Nanobody variants against a Leptospira response regulator

The target was a putative two-component response regulator from Leptospira.

Target sequence (possibly a single domain): MSIQALKHVLIVEDEEDIVEILRIALAFNSSYEVSFAKTGPEGLQKAIILQPDLILLDVLMPGMNGMELIEELKIFPETKNIPVAFITSRVLKNEILEYQKRGGIGVIEKPFAPLEISEKIQTLWEDFHHQ

Starting nanobody, numbered sequentially rather than by an antibody scheme: EVQLVESGGGLVQPGGSLTLSCAASGFTFSNYHMAWYRQAPGKKRELVAMILTSGRTGYMDSVKGRFTISRDNAKNSVYLQMNSLRAEDTAVYYCAAELYPRFNEYDYWGQGTLVTVSS

A model of the two together, with the target as the first chain:
């Protein structure tokens, strides 16, 4: 049984410094293409239009936060089946349980090592498809 | 000194076709995703189509099958072929580059080109 290749990841993150780090690290160290959105509504629009293989959501964003965005993604036929993981500094046990209840497939803790982030994302994808 | 210059707008009858062009300069065009947005009077600007550096494309639902986005990296240009135009497509169309995070991405927009669909 072969794993479908990860080809496109959408990252929804409002902090410019974090997006710059991710863009550079993933451009050099990943086999998949990455798109960014800086707000929840932009993330939803791009998810519908681009239909990425995986979505990473920052939990804490102004306006529509990541917890609200995952619920919005479940509404649309185009996006409801796209796996969603969270990237966040909020990693207490009860918080992680809430992400799982919302259907998140995993969590990447901030701060993260830029040289390791590409493989962490790939591992989440592979673990999801091996379960 | 990033510049995006749209052209090709105009008046067209329903069912007609137009090709929009966007010439880019001031950055390494082939390294960035490109998009077309539109804004009709009294409405919010909306994402119409995107083309990624890989050539992967995406479209808003109301234009699928009618509009085609393409890029020519040798000419630093992105295009929007619009077929089967409807009155609802009337809007100012903007070319955009996803230059995030260099200068508050999404700040690089063209001046827009007006498309009017009416008989």

All structures and effects on binding described here were computed, not measured in a laboratory.

The first mutant carried Ser54Asp in CDR2, where the serine hydrogen-bonded to target Glu33 through both backbone and side chain. Predicted affinity fell, and the starting design was retained. No reliable pose emerged, but placing a carboxylate beside Glu33 probably turned a hydrogen bond into a repulsion.

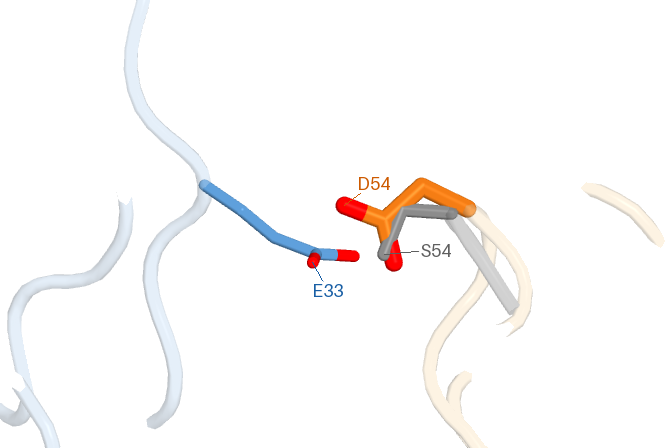
Ser54Asp laid onto the earlier pose beside target Glu33, with the old side chain gray, the new one orange and the target blue. Dashes in these pictures mark polar contacts in a single prediction; a bond that most other predictions lack is treated as absent in the text.

Glu98Met changed a CDR3 residue that formed a salt bridge with target Lys46 while lying near the like-charged target Glu42. The edit was predicted to weaken binding and was dropped. The mutant could not be placed with confidence; presumably the salt bridge was worth more than any relief from repulsion.

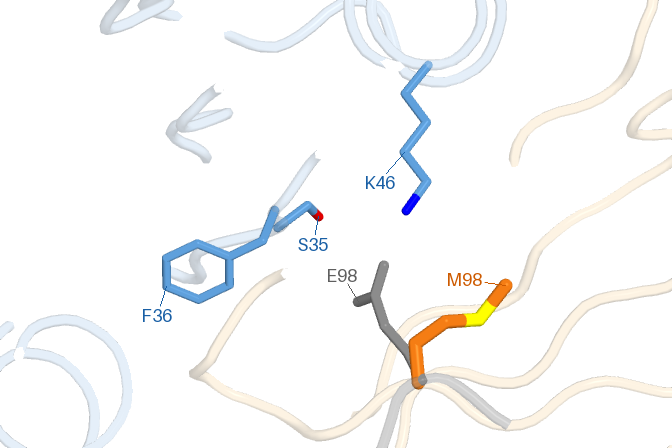
Glu98Met laid onto the earlier pose, with target Ser35, Phe36 and Lys46.

Tyr100Phe removed the hydroxyl from a CDR3 ring that grazed target Glu16, Val19 and Arg23. Predicted affinity was essentially unchanged, and tyrosine stayed. The hydroxyl appeared to contribute little, although the mutant's pose was too uncertain to assign contacts.

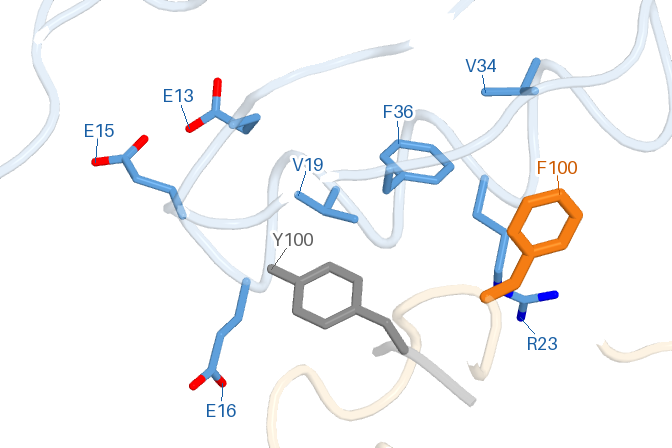
Tyr100Phe, with target residues including Glu16, Val19 and Arg23.

In CDR2, Arg56Leu replaced an arginine that rested against target His8 and hydrogen-bonded to the backbone of target Leu50 and Gln51. This mutant was a comparable predicted binder and was not adopted. The leucine only brushed Leu50, which suggested that the arginine's contacts were dispensable.

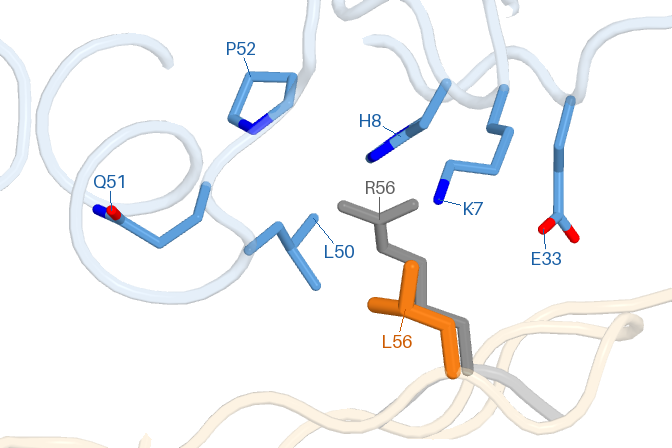
Arg56Leu, with target residues including His8, Leu50 and Gln51.

Glu98Trp and Tyr100Val were made together, altering the salt-bridge partner of target Lys46 and the ring beside target Glu16, Val19 and Arg23. Predicted affinity decreased, and neither edit was kept. There was no dependable pose. Loss of the salt bridge would agree with Glu98Met, but the effects of the two edits could not be separated.

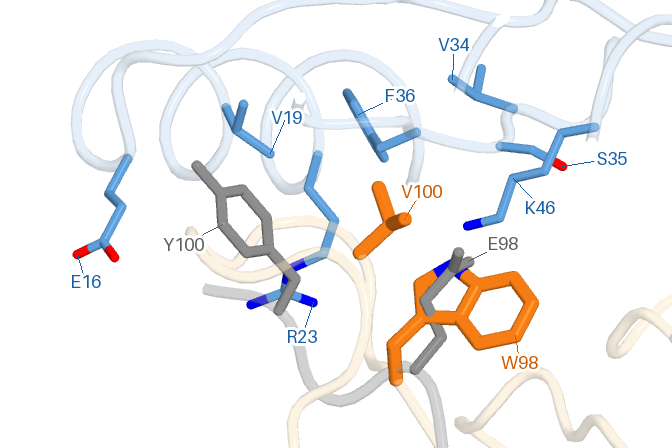
Glu98Trp and Tyr100Val laid onto the earlier pose, with target residues including Arg23, Phe36 and Lys46.

Another pair, Leu52Arg and Gly58Trp, lay in CDR2. Leu52 nestled against target His8, Glu33 and Leu50, while Gly58 lightly touched target Ile49 and Leu50. The pair was expected to reduce affinity and was discarded. The binding geometry was uncertain; either a charge in the leucine's place or a large ring in the glycine's could have spoiled the fit.

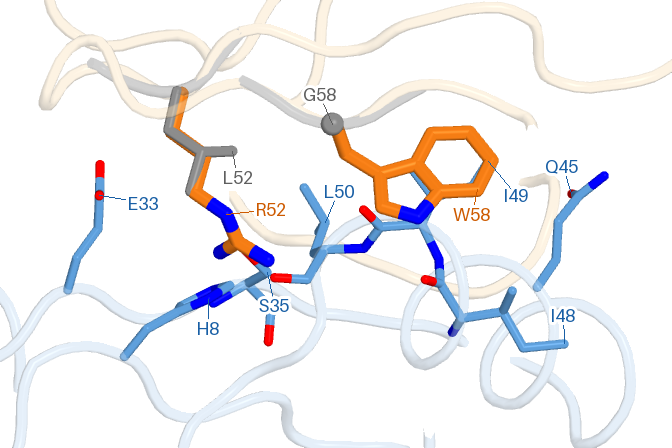
Leu52Arg and Gly58Trp laid onto the earlier pose, with target residues including His8, Glu33, Ile49 and Leu50.

Phe103Gly removed a CDR3 ring that had no consistent contact with the target. Predicted affinity rose, and this mutant became the best design so far. The glycine made no persistent contact either, so contacts did not explain the gain. Greater backbone freedom may have let the loop settle more favorably.

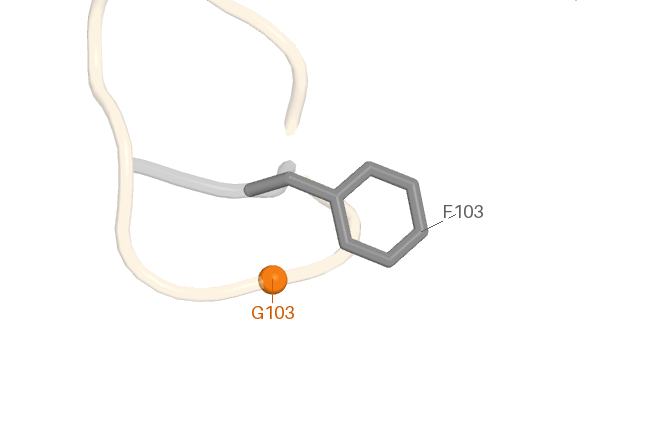
Phe103Gly, with no target residue close enough to be drawn.

On that background, Arg56Glu reversed the charge of a residue lying against target His8 and hydrogen-bonded to the backbone of target Gln51. The mutant was a poorer predicted binder and was set aside. The new glutamate sat near target Glu33. Because leucine had been tolerated here, repulsion was a likelier cause than loss of the arginine.

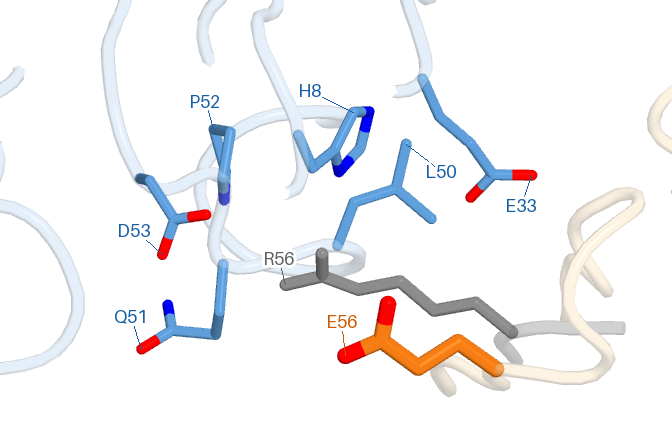
Arg56Glu, with target residues including His8, Glu33 and Gln51.

Asn104Glu altered a CDR3 residue in marginal contact with target Glu16. Predicted affinity held about level, and the edit was not taken up. The glutamate lay near the like charge of Glu16, perhaps with enough surrounding solvent to soften the repulsion.

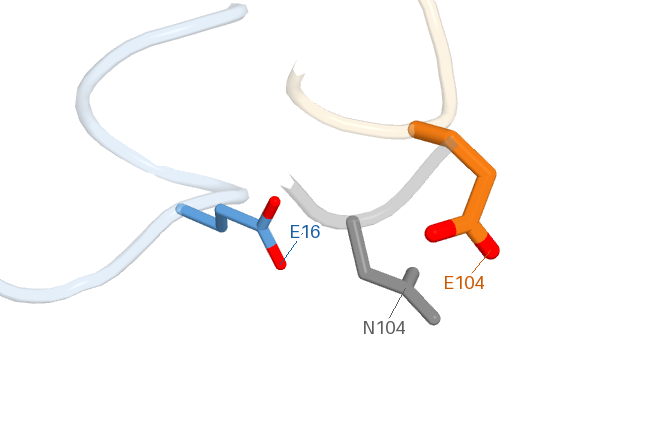
Asn104Glu beside target Glu16.

Arg102Gly and Tyr106His were combined in CDR3. The arginine had no regular partner on the target, and the tyrosine skimmed target Glu16 and Lys38. Together the edits were predicted to strengthen binding, and both joined the best design so far. Gly102 lightly touched target Arg23 and Ala27, His106 made no lasting contact, and binder Pro101 gained packing against Ala27. The loop may have fitted this target helix more closely, though neither edit could be credited alone.

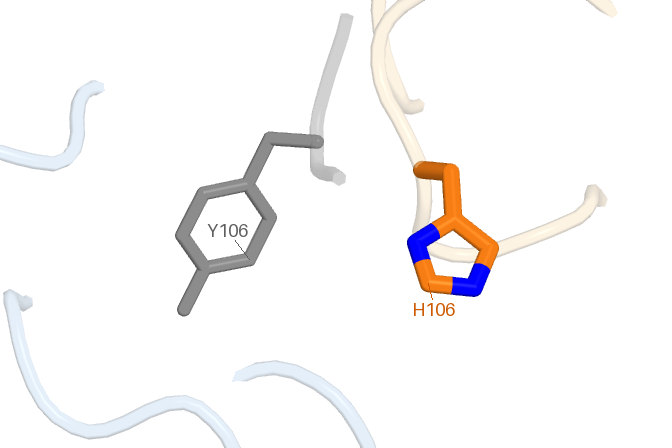
Tyr106His, with the old binder laid onto the new pose and no target residue close enough to be drawn.

Asp107Trp replaced a CDR3 aspartate that just reached target Lys38. Predicted affinity fell sharply, so the aspartate remained. The tryptophan made only glancing contact with target Glu42 and Lys46, while binder His33 lost its packing against target Ser35, and binder Pro101 separated from target Arg23 and Ala27. The bulky ring probably shifted the binder, and removing a negative charge near Lys38 may have added to the cost.

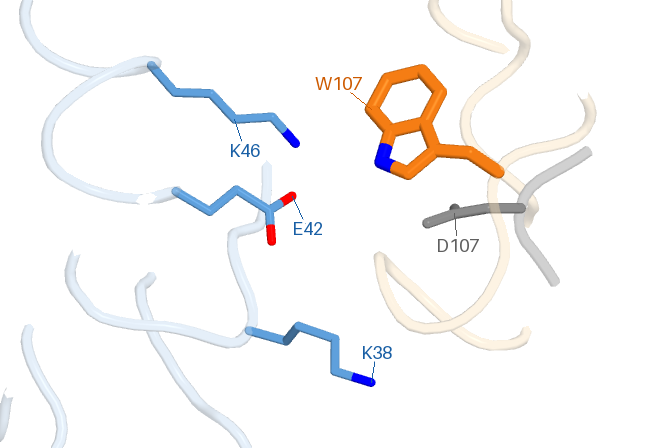
Asp107Trp, with target Lys38, Glu42 and Lys46.

Leu52Ala shortened the CDR2 side chain lodged against target His8, Glu33 and Leu50. The result was a far poorer predicted binder, which was rejected. No trustworthy pose was obtained. Alanine was probably too small to fill the space, and the earlier mutant containing Leu52Arg was also consistent with a need for nonpolar bulk here.

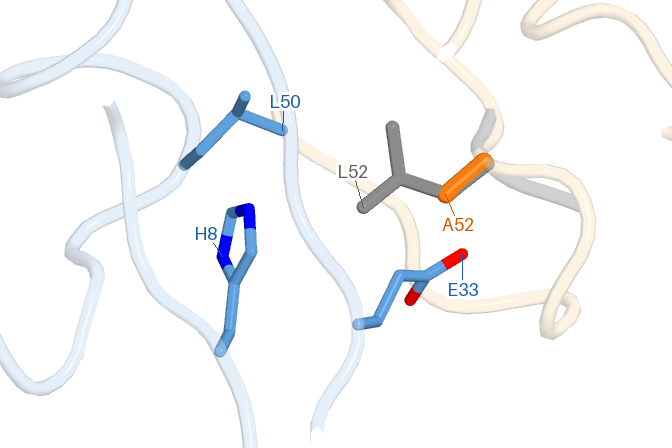
Leu52Ala laid onto the earlier pose, with target His8, Glu33 and Leu50.

Nearby, Met50Gly deleted a CDR2 side chain that lay across Lys46 and Leu50 on a target helix. This edit was expected to reduce affinity greatly and was not retained. The mutant's placement was unreliable, but glycine would leave that surface uncovered and might also loosen the nanobody's own strand.

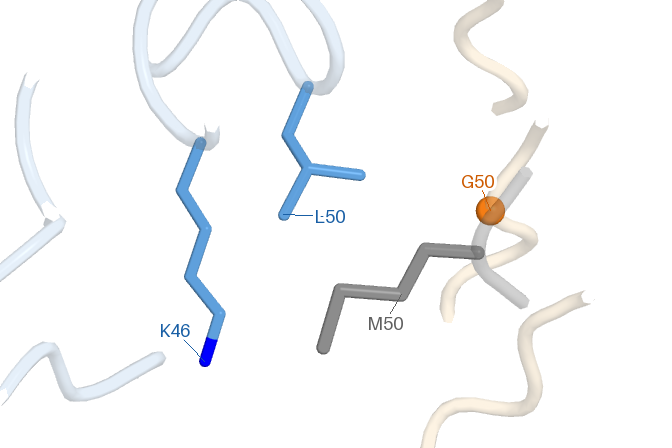
Met50Gly, with target Lys46 and Leu50.

Tyr100Gln changed the CDR3 tyrosine, which by then only grazed target Arg23. Predicted affinity increased, making this the best design so far. The glutamine lightly contacted target Arg23, Val34 and Phe36, and binder Pro101 gained packing against target Leu26, although binder Arg56 lost its packing against target His8. With phenylalanine neutral and valine tested only in a pair, a plausible reading was that a slimmer, flexible side chain helped the neighboring proline seat itself.

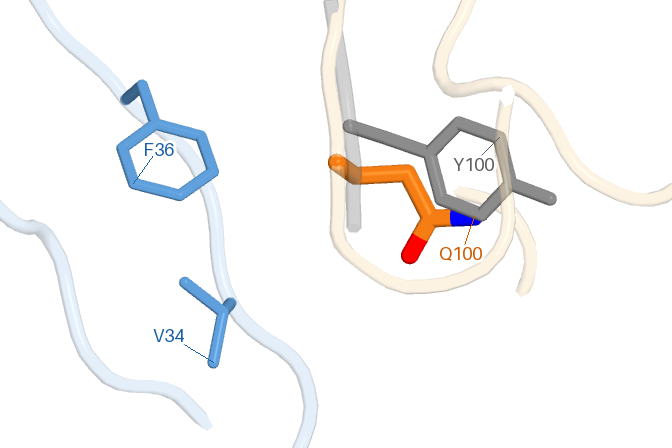
Tyr100Gln, with target Val34 and Phe36.

Leu99Tyr enlarged a CDR3 residue that sat against target Arg23 and Phe36. Predicted affinity decreased steeply, and leucine was kept. The tyrosine formed a backbone hydrogen bond with Arg23, but the leucine's packing disappeared, as did that of binder Pro101 against target Arg23, Leu26 and Val34. The larger ring seemed to lever the loop away from its seat.

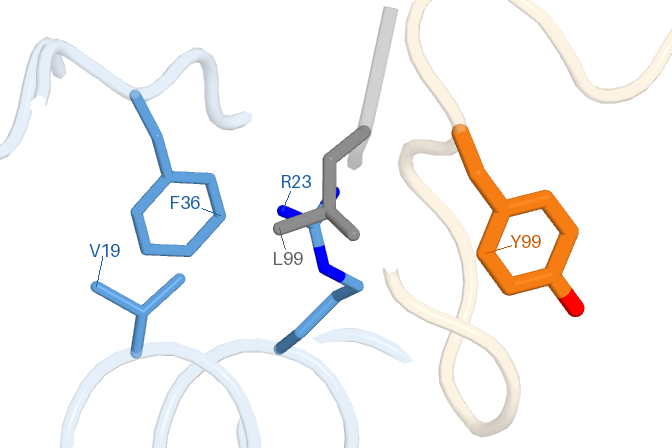
Leu99Tyr, with target Val19, Arg23 and Phe36.

Asn104Glu was tested again in the altered CDR3, where the asparagine now brushed target Arg23 rather than Glu16. The edit was expected to enhance affinity and entered the best design so far. The glutamate also touched Arg23 only lightly, and binder Arg56 regained its packing against target His8. No salt bridge was seen, but having a positive neighbor in place of a negative one could explain why the same edit fared differently.

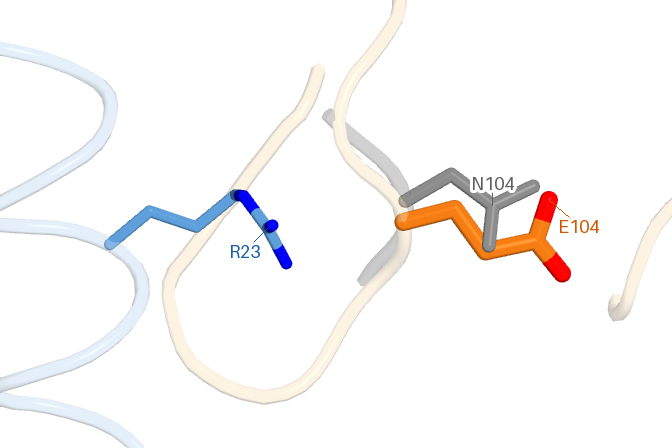
Asn104Glu beside target Arg23.

Gly58Val added a branched side chain where CDR2 made faint contact with target Ile49 and Leu50. It was predicted to weaken binding severely and was left out. The valine did pack against both residues, but binder Met50 lost its packing against target Lys46 and Leu50, and binder Leu52 parted from target His8. It probably acted as a wedge, an interpretation that also fitted the mutant containing Gly58Trp.

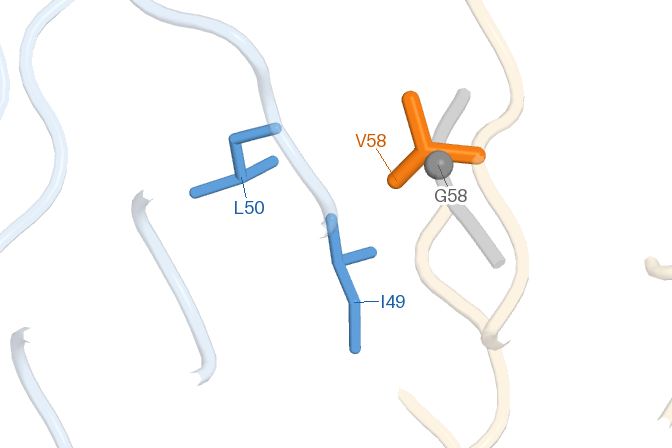
Gly58Val, with target Ile49 and Leu50.

The best design overall carried Tyr100Gln, Arg102Gly, Phe103Gly, Asn104Glu and Tyr106His, all in CDR3. It was a far better predicted binder than the starting nanobody, and its interface was modelled with confidence.

Final sequence: EVQLVESGGGLVQPGGSLTLSCAASGFTFSNYHMAWYRQAPGKKRELVAMILTSGRTGYMDSVKGRFTISRDNAKNSVYLQMNSLRAEDTAVYYCAAELQPGGEEHDYWGQGTLVTVSS

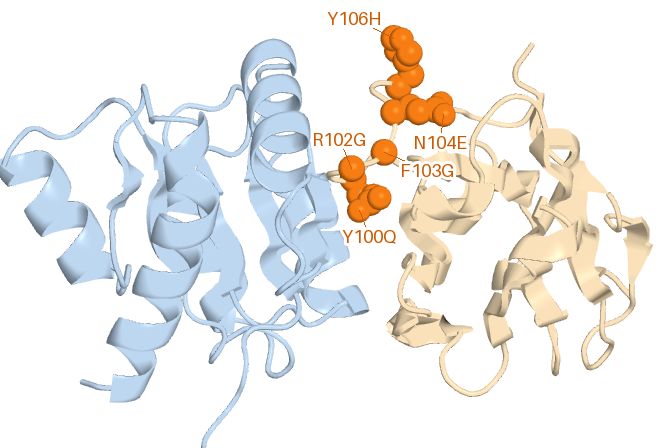
The whole final complex, with the target pale blue, the binder pale orange and side chains that differ from the start as orange spheres.

Taken together, the predictions favored a nonpolar core, with binder Met50 covering target Lys46 and Leu50, binder Leu52 against target His8, Glu33 and Leu50, and glycine at binder position 58 leaving room for both. They also favored hydrogen-bond donors facing target Glu33, as Thr53 and Ser54 provided, and an acidic residue at position 98 to pair with target Lys46. In the final model, binder Asp107 formed a salt bridge with target Lys38. Binder His33 lay along the target strand from Glu33 to Ser35, and framework Leu47 against target Gln45, Lys46 and Ile49, although these two positions, like Thr53, were never varied.

In CDR3, the predictions favored compact nonpolar residues, with Leu99 against target Phe36 and Pro101 against target Arg23, Leu26, Val34 and Phe36. Around them, small or flexible residues were preferred, including Gln100 and Gly103, whose backbone ultimately hydrogen-bonded to Arg23; Glu104 helped only in the altered loop, where it lay near that arginine. The changes to avoid were acidic side chains near target Glu33, loss of the charge at binder position 98, truncation at 50 or 52, and added bulk at 58, 99 or 107, where new local contacts came at the expense of packing elsewhere.